The target is RelE, the toxin of a bacterial toxin-antitoxin addiction module. The binding site spans several strands and their neighboring loops, where acidic and polar residues lie beside a hydrophobic patch.

Target sequence: MIINYTKIAISDLASLPKELQKRIARKMRFYAETKNPLRFAEQLTNYKDADFRFRIGEYRVMFDVVNNSIFILSIKHRKEAYK

Starting binder, a 125-residue nanobody: QVQLVETGGGLVQPGGSLRLSCTASGFDIDDFLMNWVRQAPGKGLEWLSGIRSERDRIYYADSVKGRFTISRDNAKNTLYLQMNSLQPDDTAVYFCAKGSFGFYGGKLTSPGAIWGQGTQVTVSS

In silico complex, binder last:
Amino acid sequence: MIINYTKIAISDLASLPKELQKRIARKMRFYAETKNPLRFAEQLTNYKDADFRFRIGEYRVMFDVVNNSIFILSIKHRKEAYK
Amino acid sequence: QVQLVETGGGLVQPGGSLRLSCTASGFDIDDFLMNWVRQAPGKGLEWLSGIRSERDRIYYADSVKGRFTISRDNAKNTLYLQMNSLQPDDTAVYFCAKGSFGFYGGKLTSPGAIWGQGTQVTVSS
């Protein structure tokens, strides 16, 4: 699956300390090379900001699947993933 | 009770236009990823367009980009597909659907998808 970032997700990533940016980027590269990255995702029923999330340390990478592509919508700290 | 009802299909000449409507009940469409998909005679499902937000979360398949426009009216809880420059290849049953869509192993996957009954669009001389 192809992984795309929204403008909001790019801004979220850029706002993190560089050490965390590298960690998230490394993990996302691993997912991009996997045949079925959805095996690592949690499906979010009735969550209005995204259908899925990846867990990377204290962070949650929120996304939708659109026509067999992943669209990263936001990157939130676990305490800020209110819903 | 969650329900999606598509309307607005019909017979149209090549080059013509139609606007499809999908009215939702039991949930608010502005809370979720909403899609239009179609199934041509004897073919599998084809994803066309999706919307979660009017900002940068509107998506189109290449086959319809520039001809079709997805929109919604939250007050009426209704999703729309404006279809222009229709050609015979656009003949299909058109469905609206709630949730993410993807193909894995050649199979359409849409976890927890809610579908309408569909509306027939026929483009013919």

Numbering runs sequentially along each chain and follows no antibody scheme. All structures and binding outcomes here are computed predictions, not measurements. Each round makes one or more swaps in the parent sequence, the best design so far.

## Round 1: L33R

The binder's L33, in CDR1, rests against target D64. What does L33R do by placing a positive charge near that acid?

Result: Predicted affinity decreases, and the parent sequence stays. The variant cannot be placed reliably on the target. Despite its complementary charge, arginine may be too long or too polar for this spot.

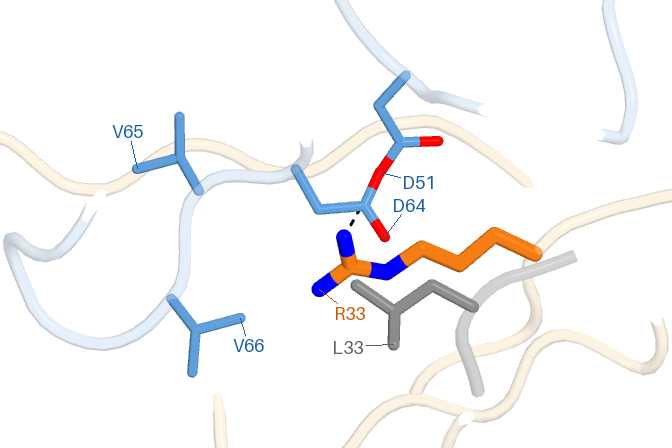
L33R near target D51, D64, V65 and V66, with the old side chain gray, the new one orange and target residues blue. In every panel, a dashed line is a polar contact in that particular model; only those that persist from model to model count as bonds in the text.

## Round 2: R57L/Y59M

In CDR2, R57 touches target L73 and hydrogen-bonds to its backbone, while Y59 lies against target V66 and F71. How does R57L/Y59M fare on this patch?

Result: Predicted affinity is about unchanged, so neither swap is kept. L57 meets target F71, and M59 keeps the tyrosine's partners. Binder R55 gains a salt bridge to target D49, while F103 loses its backbone hydrogen bond to target N68. Gains and losses may cancel.

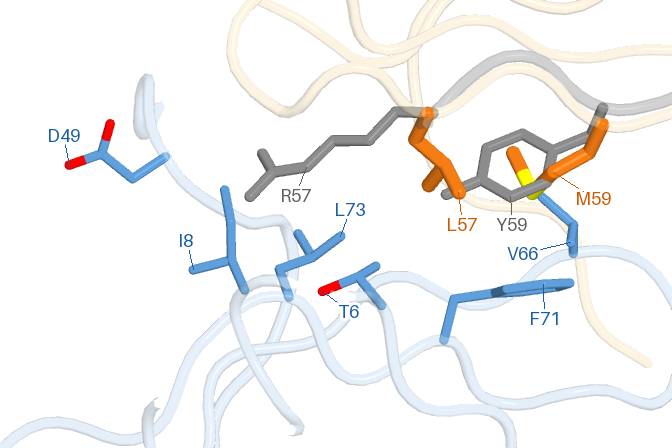
R57L/Y59M with target D49, V66, F71 and L73.

## Round 3: F103H

F103, in CDR3, leans on target N68 and also hydrogen-bonds to it through the binder's backbone. What follows from the smaller, more polar ring of F103H?

Result: The variant is predicted to bind more tightly and becomes the parent sequence. H103 makes the same contacts, so these do not explain the gain. Histidine may better suit a loop lined with asparagines.

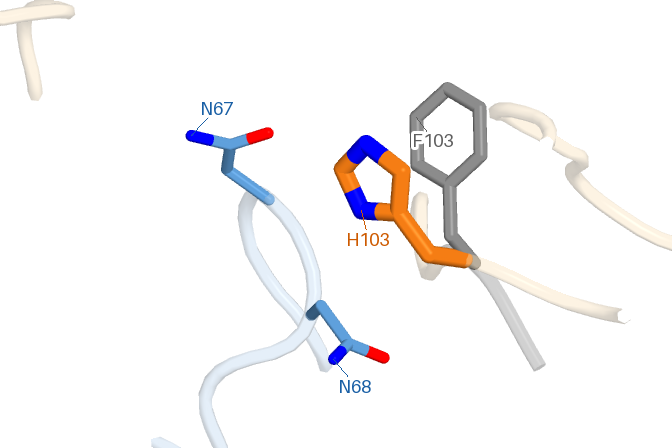
F103H beside target N67 and N68.

## Round 4: R57I/F101M

R57 now simply rests on target L73, and the backbone of F101, in CDR3, pairs with that of target V65, N67 and N68. What happens with R57I/F101M?

Result: Predicted affinity decreases sharply, and the swaps are dropped. I57 still touches L73, but M101 lacks the bond to N68. Binder H103 also lets go of N68, and F32 of target N46. CDR3 may have loosened, though neither swap can be blamed alone.

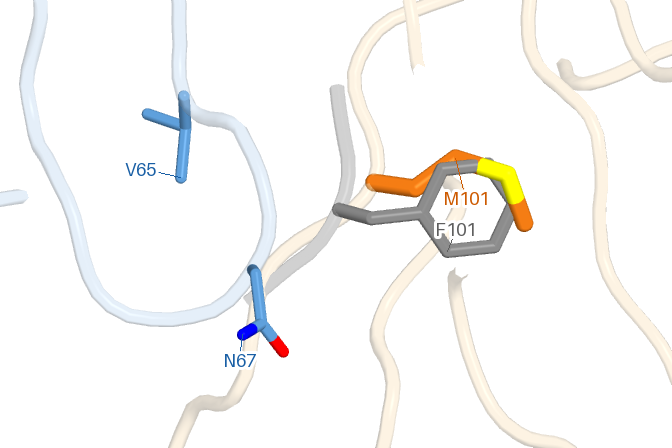
F101M beside target V65 and N67.

## Round 5: S100E

S100, in CDR3, nestles among target D51, F52 and V65, hydrogen-bonding to D51 and the V65 backbone. How does the site respond to S100E?

Result: The swap is predicted to impair binding severely and is discarded. No dependable binding arrangement emerges. Glutamate probably crowds the space and brings a like charge close to D51.

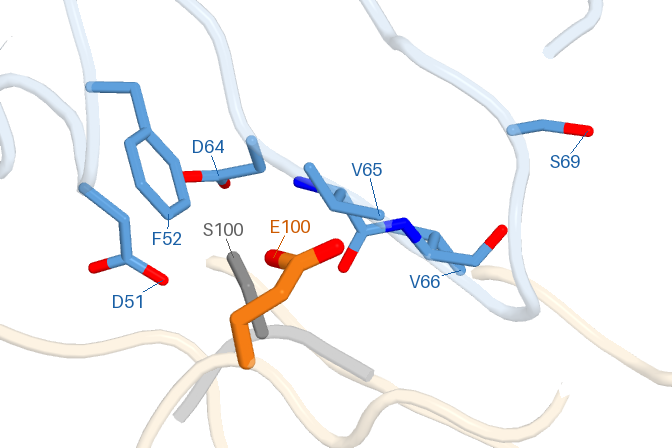
S100E laid onto the parent's pose, among target D51, F52, D64 and V65.

## Round 6: F101P

Binder F101 holds target V65, N67 and N68 through backbone hydrogen bonds. What difference does F101P make?

Result: This design is predicted to bind far more weakly, so F101 stays. P101 only grazes V65, and the backbone pairing is gone. Proline has no amide hydrogen to donate and restricts the chain's shape, which likely explains the loss.

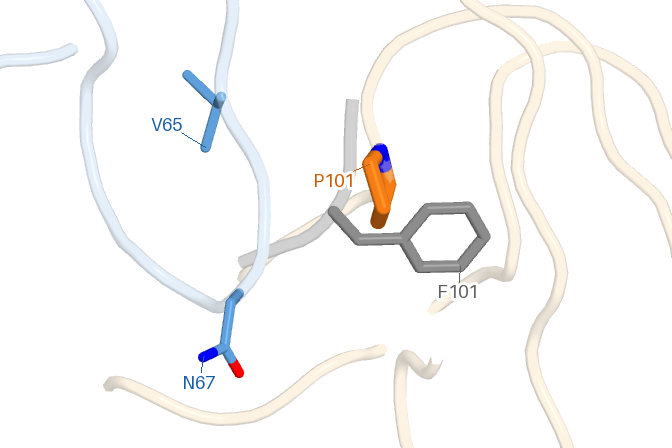
F101P next to target V65 and N67.

## Round 7: R52K

R52, in CDR2, forms salt bridges with target D51 and D64, hydrogen-bonds to the K48 backbone and touches L73. What comes of R52K, which keeps the charge?

Result: There is a large decrease in predicted affinity, and R52 stays. K52 pairs with D64 and bonds to the backbone of target D49, but misses D51. Binder F101 also loses its bond to target N68. Lysine's compact amine apparently cannot span the acids as arginine's broad guanidinium does.

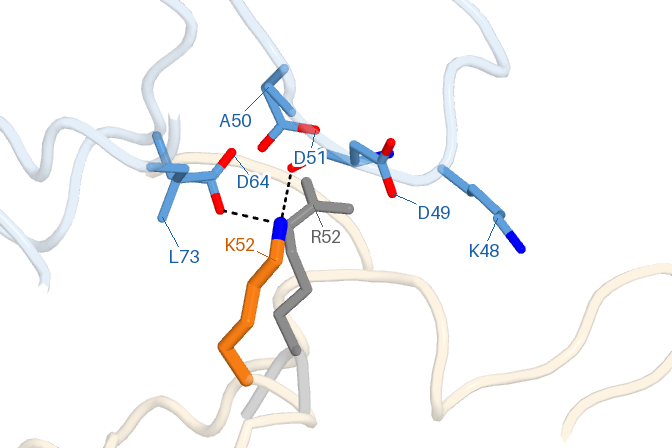
R52K among target K48, D49, D51, D64 and L73.

## Round 8: H103L

Binder H103 sits against target N68 and makes a backbone hydrogen bond to it. Which way does the nonpolar swap H103L move the prediction?

Result: Predicted affinity decreases greatly, and histidine is retained. L103 trades the N68 contacts for backbone pairing with target N67, and F101 loses its bond to N68 too. A new salt bridge from binder D31 to target K48 seems unable to make up for the altered CDR3 grip.

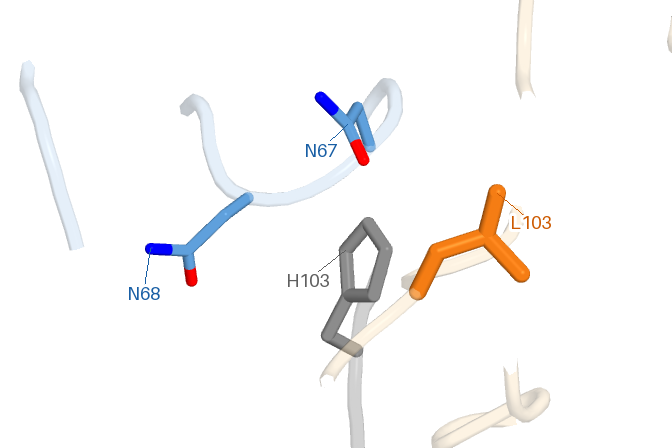
H103L beside target N67 and N68.

## Round 9: R57V/S100V

Binder R57 contacts target L73, while S100 hydrogen-bonds to target D51 and V65. What do the valines of R57V/S100V bring?

Result: The pair is predicted to impair binding greatly and is not kept. The complex has no reliable modelled structure. Replacing serine's hydroxyl with a branched hydrocarbon is a plausible cause, but R57V may contribute.

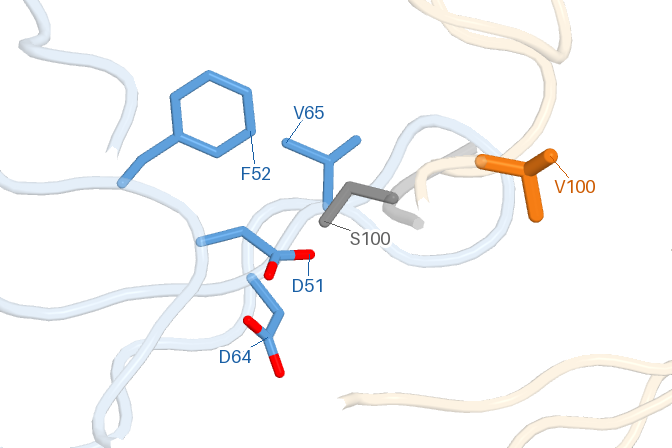
S100V laid onto the parent's pose, near target D51, F52, D64 and V65.

## Round 10: G99R

G99, in CDR3, only brushes target D51. What happens when G99R offers that acid a positive side chain?

Result: The variant is predicted to bind much more weakly, and glycine stays. R99 does form a salt bridge with D51, and bonds to the backbone of target L44 and T45. However, binder F101 and H103 lose their hydrogen bonds to target N68, and F32 leaves target N46. Making room for arginine probably displaces its neighbors.

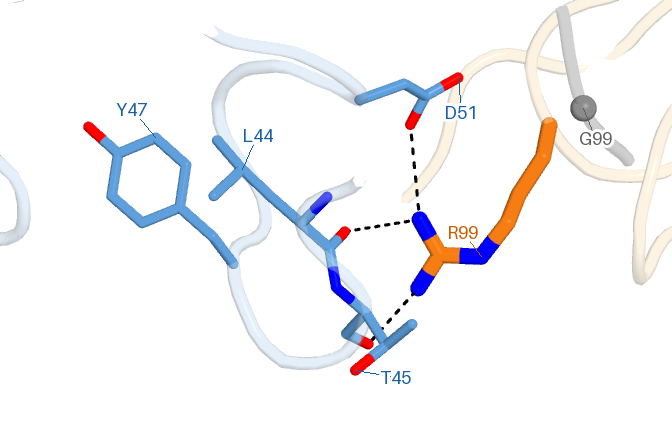
G99R with target L44, T45, Y47 and D51.

## Round 11: F101Y

Binder F101 runs alongside target V65, N67 and N68, backbone to backbone. What is the effect of the hydroxyl added by F101Y?

Result: Predicted affinity decreases, and the parent sequence stands. Y101 keeps the backbone bonds, though H103 no longer rests against N68. The contacts offer little explanation beyond a possible small shift in the loop.

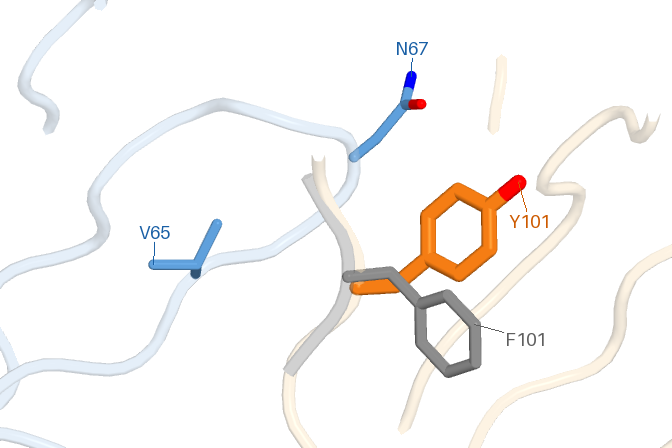
F101Y beside target V65 and N67.

## Round 12: R57F/F101V

R57 lies on target L73, and F101 pairs with the target backbone at V65, N67 and N68. How does R57F/F101V fare, adding a ring to CDR2 and taking one from CDR3?

Result: It is predicted to bind more weakly and is set aside. F57 touches target T6 as well as L73, but neither V101 nor H103 hydrogen-bonds to N68. The resemblance to round 4 points toward position 101, without isolating it.

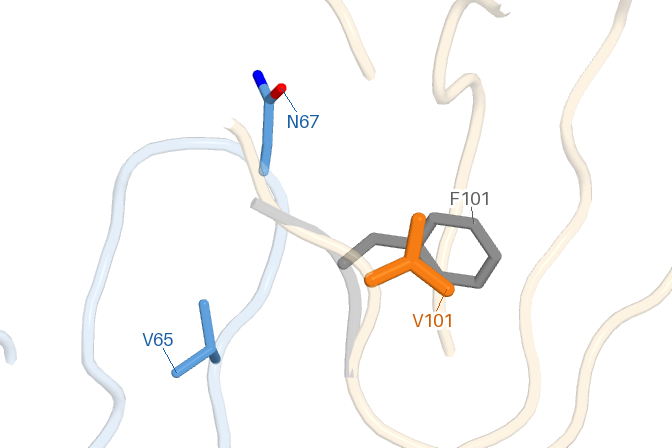
F101V next to target V65 and N67.

## Round 13: L33N/K98Y

Binder L33 now contacts target D64 and V66, while K98, in CDR3, scarcely reaches target N46. What should we expect from L33N/K98Y?

Result: Predicted affinity decreases steeply, and both swaps are dropped. No trustworthy placement is found. Asparagine may cover V66 poorly, or tyrosine may disturb CDR3; the effects cannot be separated.

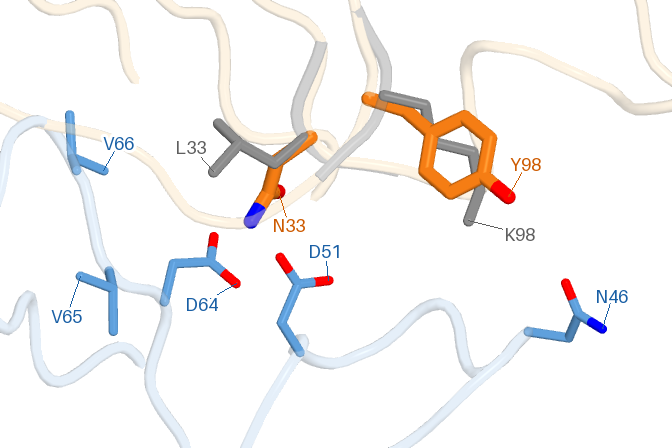
L33N/K98Y laid onto the parent's pose, near target N46, D51, D64 and V66.

## Round 14: R52Y/G99L

Binder R52 bridges target D51 and D64, and G99 makes glancing contact with D51. Where does R52Y/G99L lead?

Result: Binding is predicted to be far weaker, so the parent sequence remains. The variant's position on the target is uncertain. Lost charge at 52, added bulk at 99, or both could be responsible.

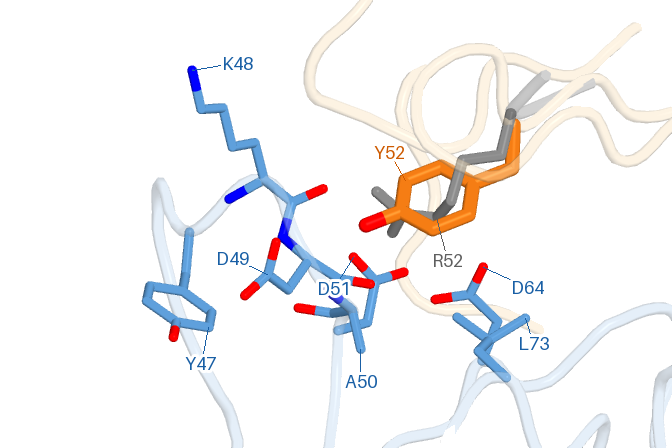
R52Y laid onto the parent's pose, among target K48, D51, D64 and L73.

## Round 15: D31N/Y104N

D31, in CDR1, rests on target K48, whereas Y104, in CDR3, has no lasting contact with the target. What does D31N/Y104N do?

Result: The pair is predicted to improve binding and joins F103H in the parent sequence. N31 still touches K48 and N104 still lacks a steady partner, but H103 gains a hydrogen bond to target N67. The benefit may be indirect, through loop shape, and neither swap can claim it alone.

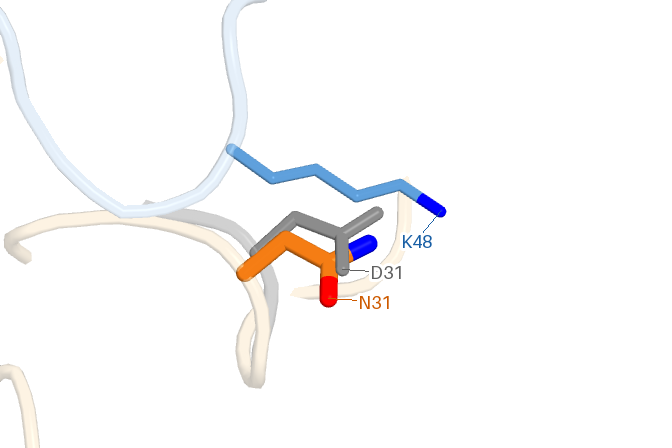
D31N beside target K48.

## Round 16: G99R

In the new parent sequence, G99 still just skims target D51. How does G99R behave in this setting?

Result: Predicted affinity decreases, and glycine is kept. R99 contacts target Q43 and D51 and bonds to the L44 and D51 backbone. Meanwhile, binder H103 loses its hydrogen bond to target N67, and F32 again leaves target N46. The added bulk seems to cost more than it brings.

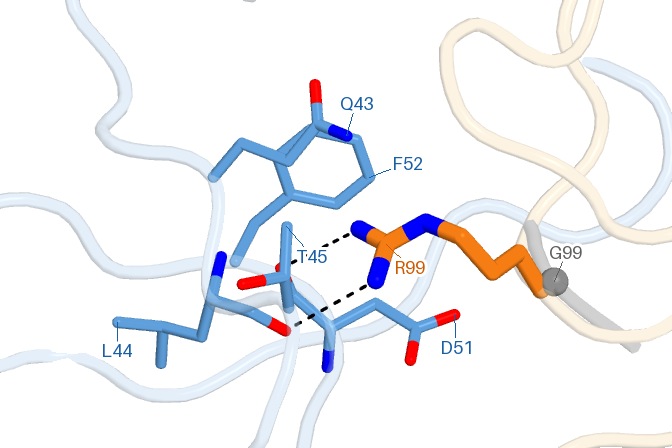
G99R with target Q43, L44, T45, D51 and F52.

## Round 17: R52K

Binder R52 still bridges target D51 and D64 and touches L73. What does R52K do with D31N/Y104N in place?

Result: The swap is predicted to impair binding greatly and is discarded. This time K52 pairs with D51 and misses D64. The binder shifts, and CDR1 loses contacts with target K48, N46 and D64. Again, charge alone appears insufficient.

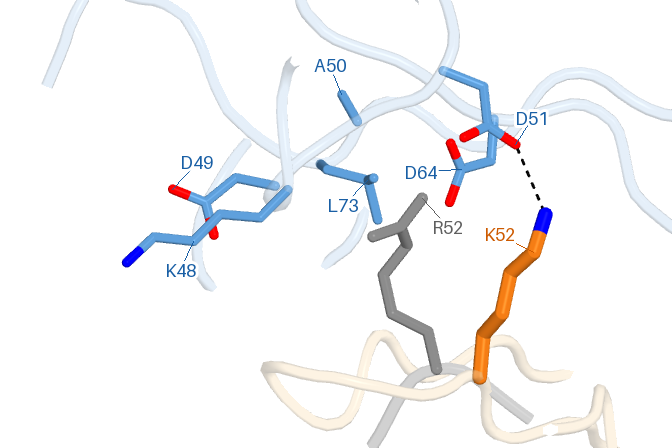
R52K near target K48, D49, D51, D64 and L73.

## What this target wants

The best design is D31N/F103H/Y104N, predicted to bind far more tightly than the start, with a confidently modelled interface.

Final sequence: QVQLVETGGGLVQPGGSLRLSCTASGFDIDNFLMNWVRQAPGKGLEWLSGIRSERDRIYYADSVKGRFTISRDNAKNTLYLQMNSLQPDDTAVYFCAKGSFGHNGGKLTSPGAIWGQGTQVTVSS

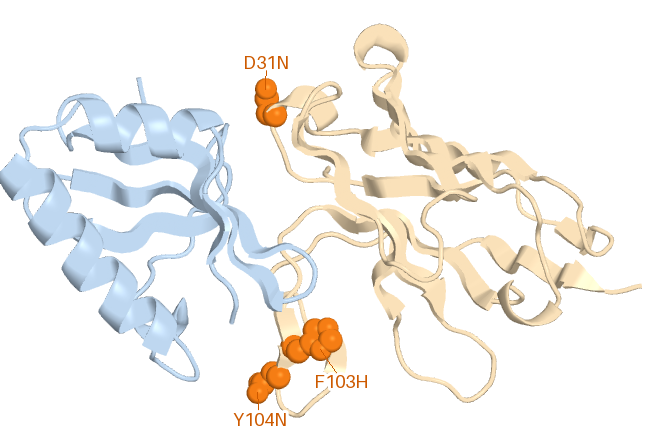
The final complex, with the target pale blue, the binder pale orange and the side chains changed by D31N/F103H/Y104N as orange spheres.

The predictions favor a CDR3 that lies closely along target V65, N67 and N68. That means glycine at binder position 99, a small hydrogen-bonding serine at 100, phenylalanine at 101 with its backbone free to pair, and histidine at 103 in preference to phenylalanine or leucine. Asparagines at 31 and 104 are favored as a pair.

They also favor arginine at binder position 52, spanning target D51 and D64, and hydrophobic cover for target V66 from L33, Y59 and the untested framework residue W47. Positions 57 and 59 look more tolerant, accepting leucine and methionine together.

The swaps to avoid, by these predictions, add bulk at 99 or 100, put polar residues at 33, or replace R52 or F101, even with close relatives. A new salt bridge appears to be poor compensation for disturbing the hydrogen bonds between CDR3 and the target.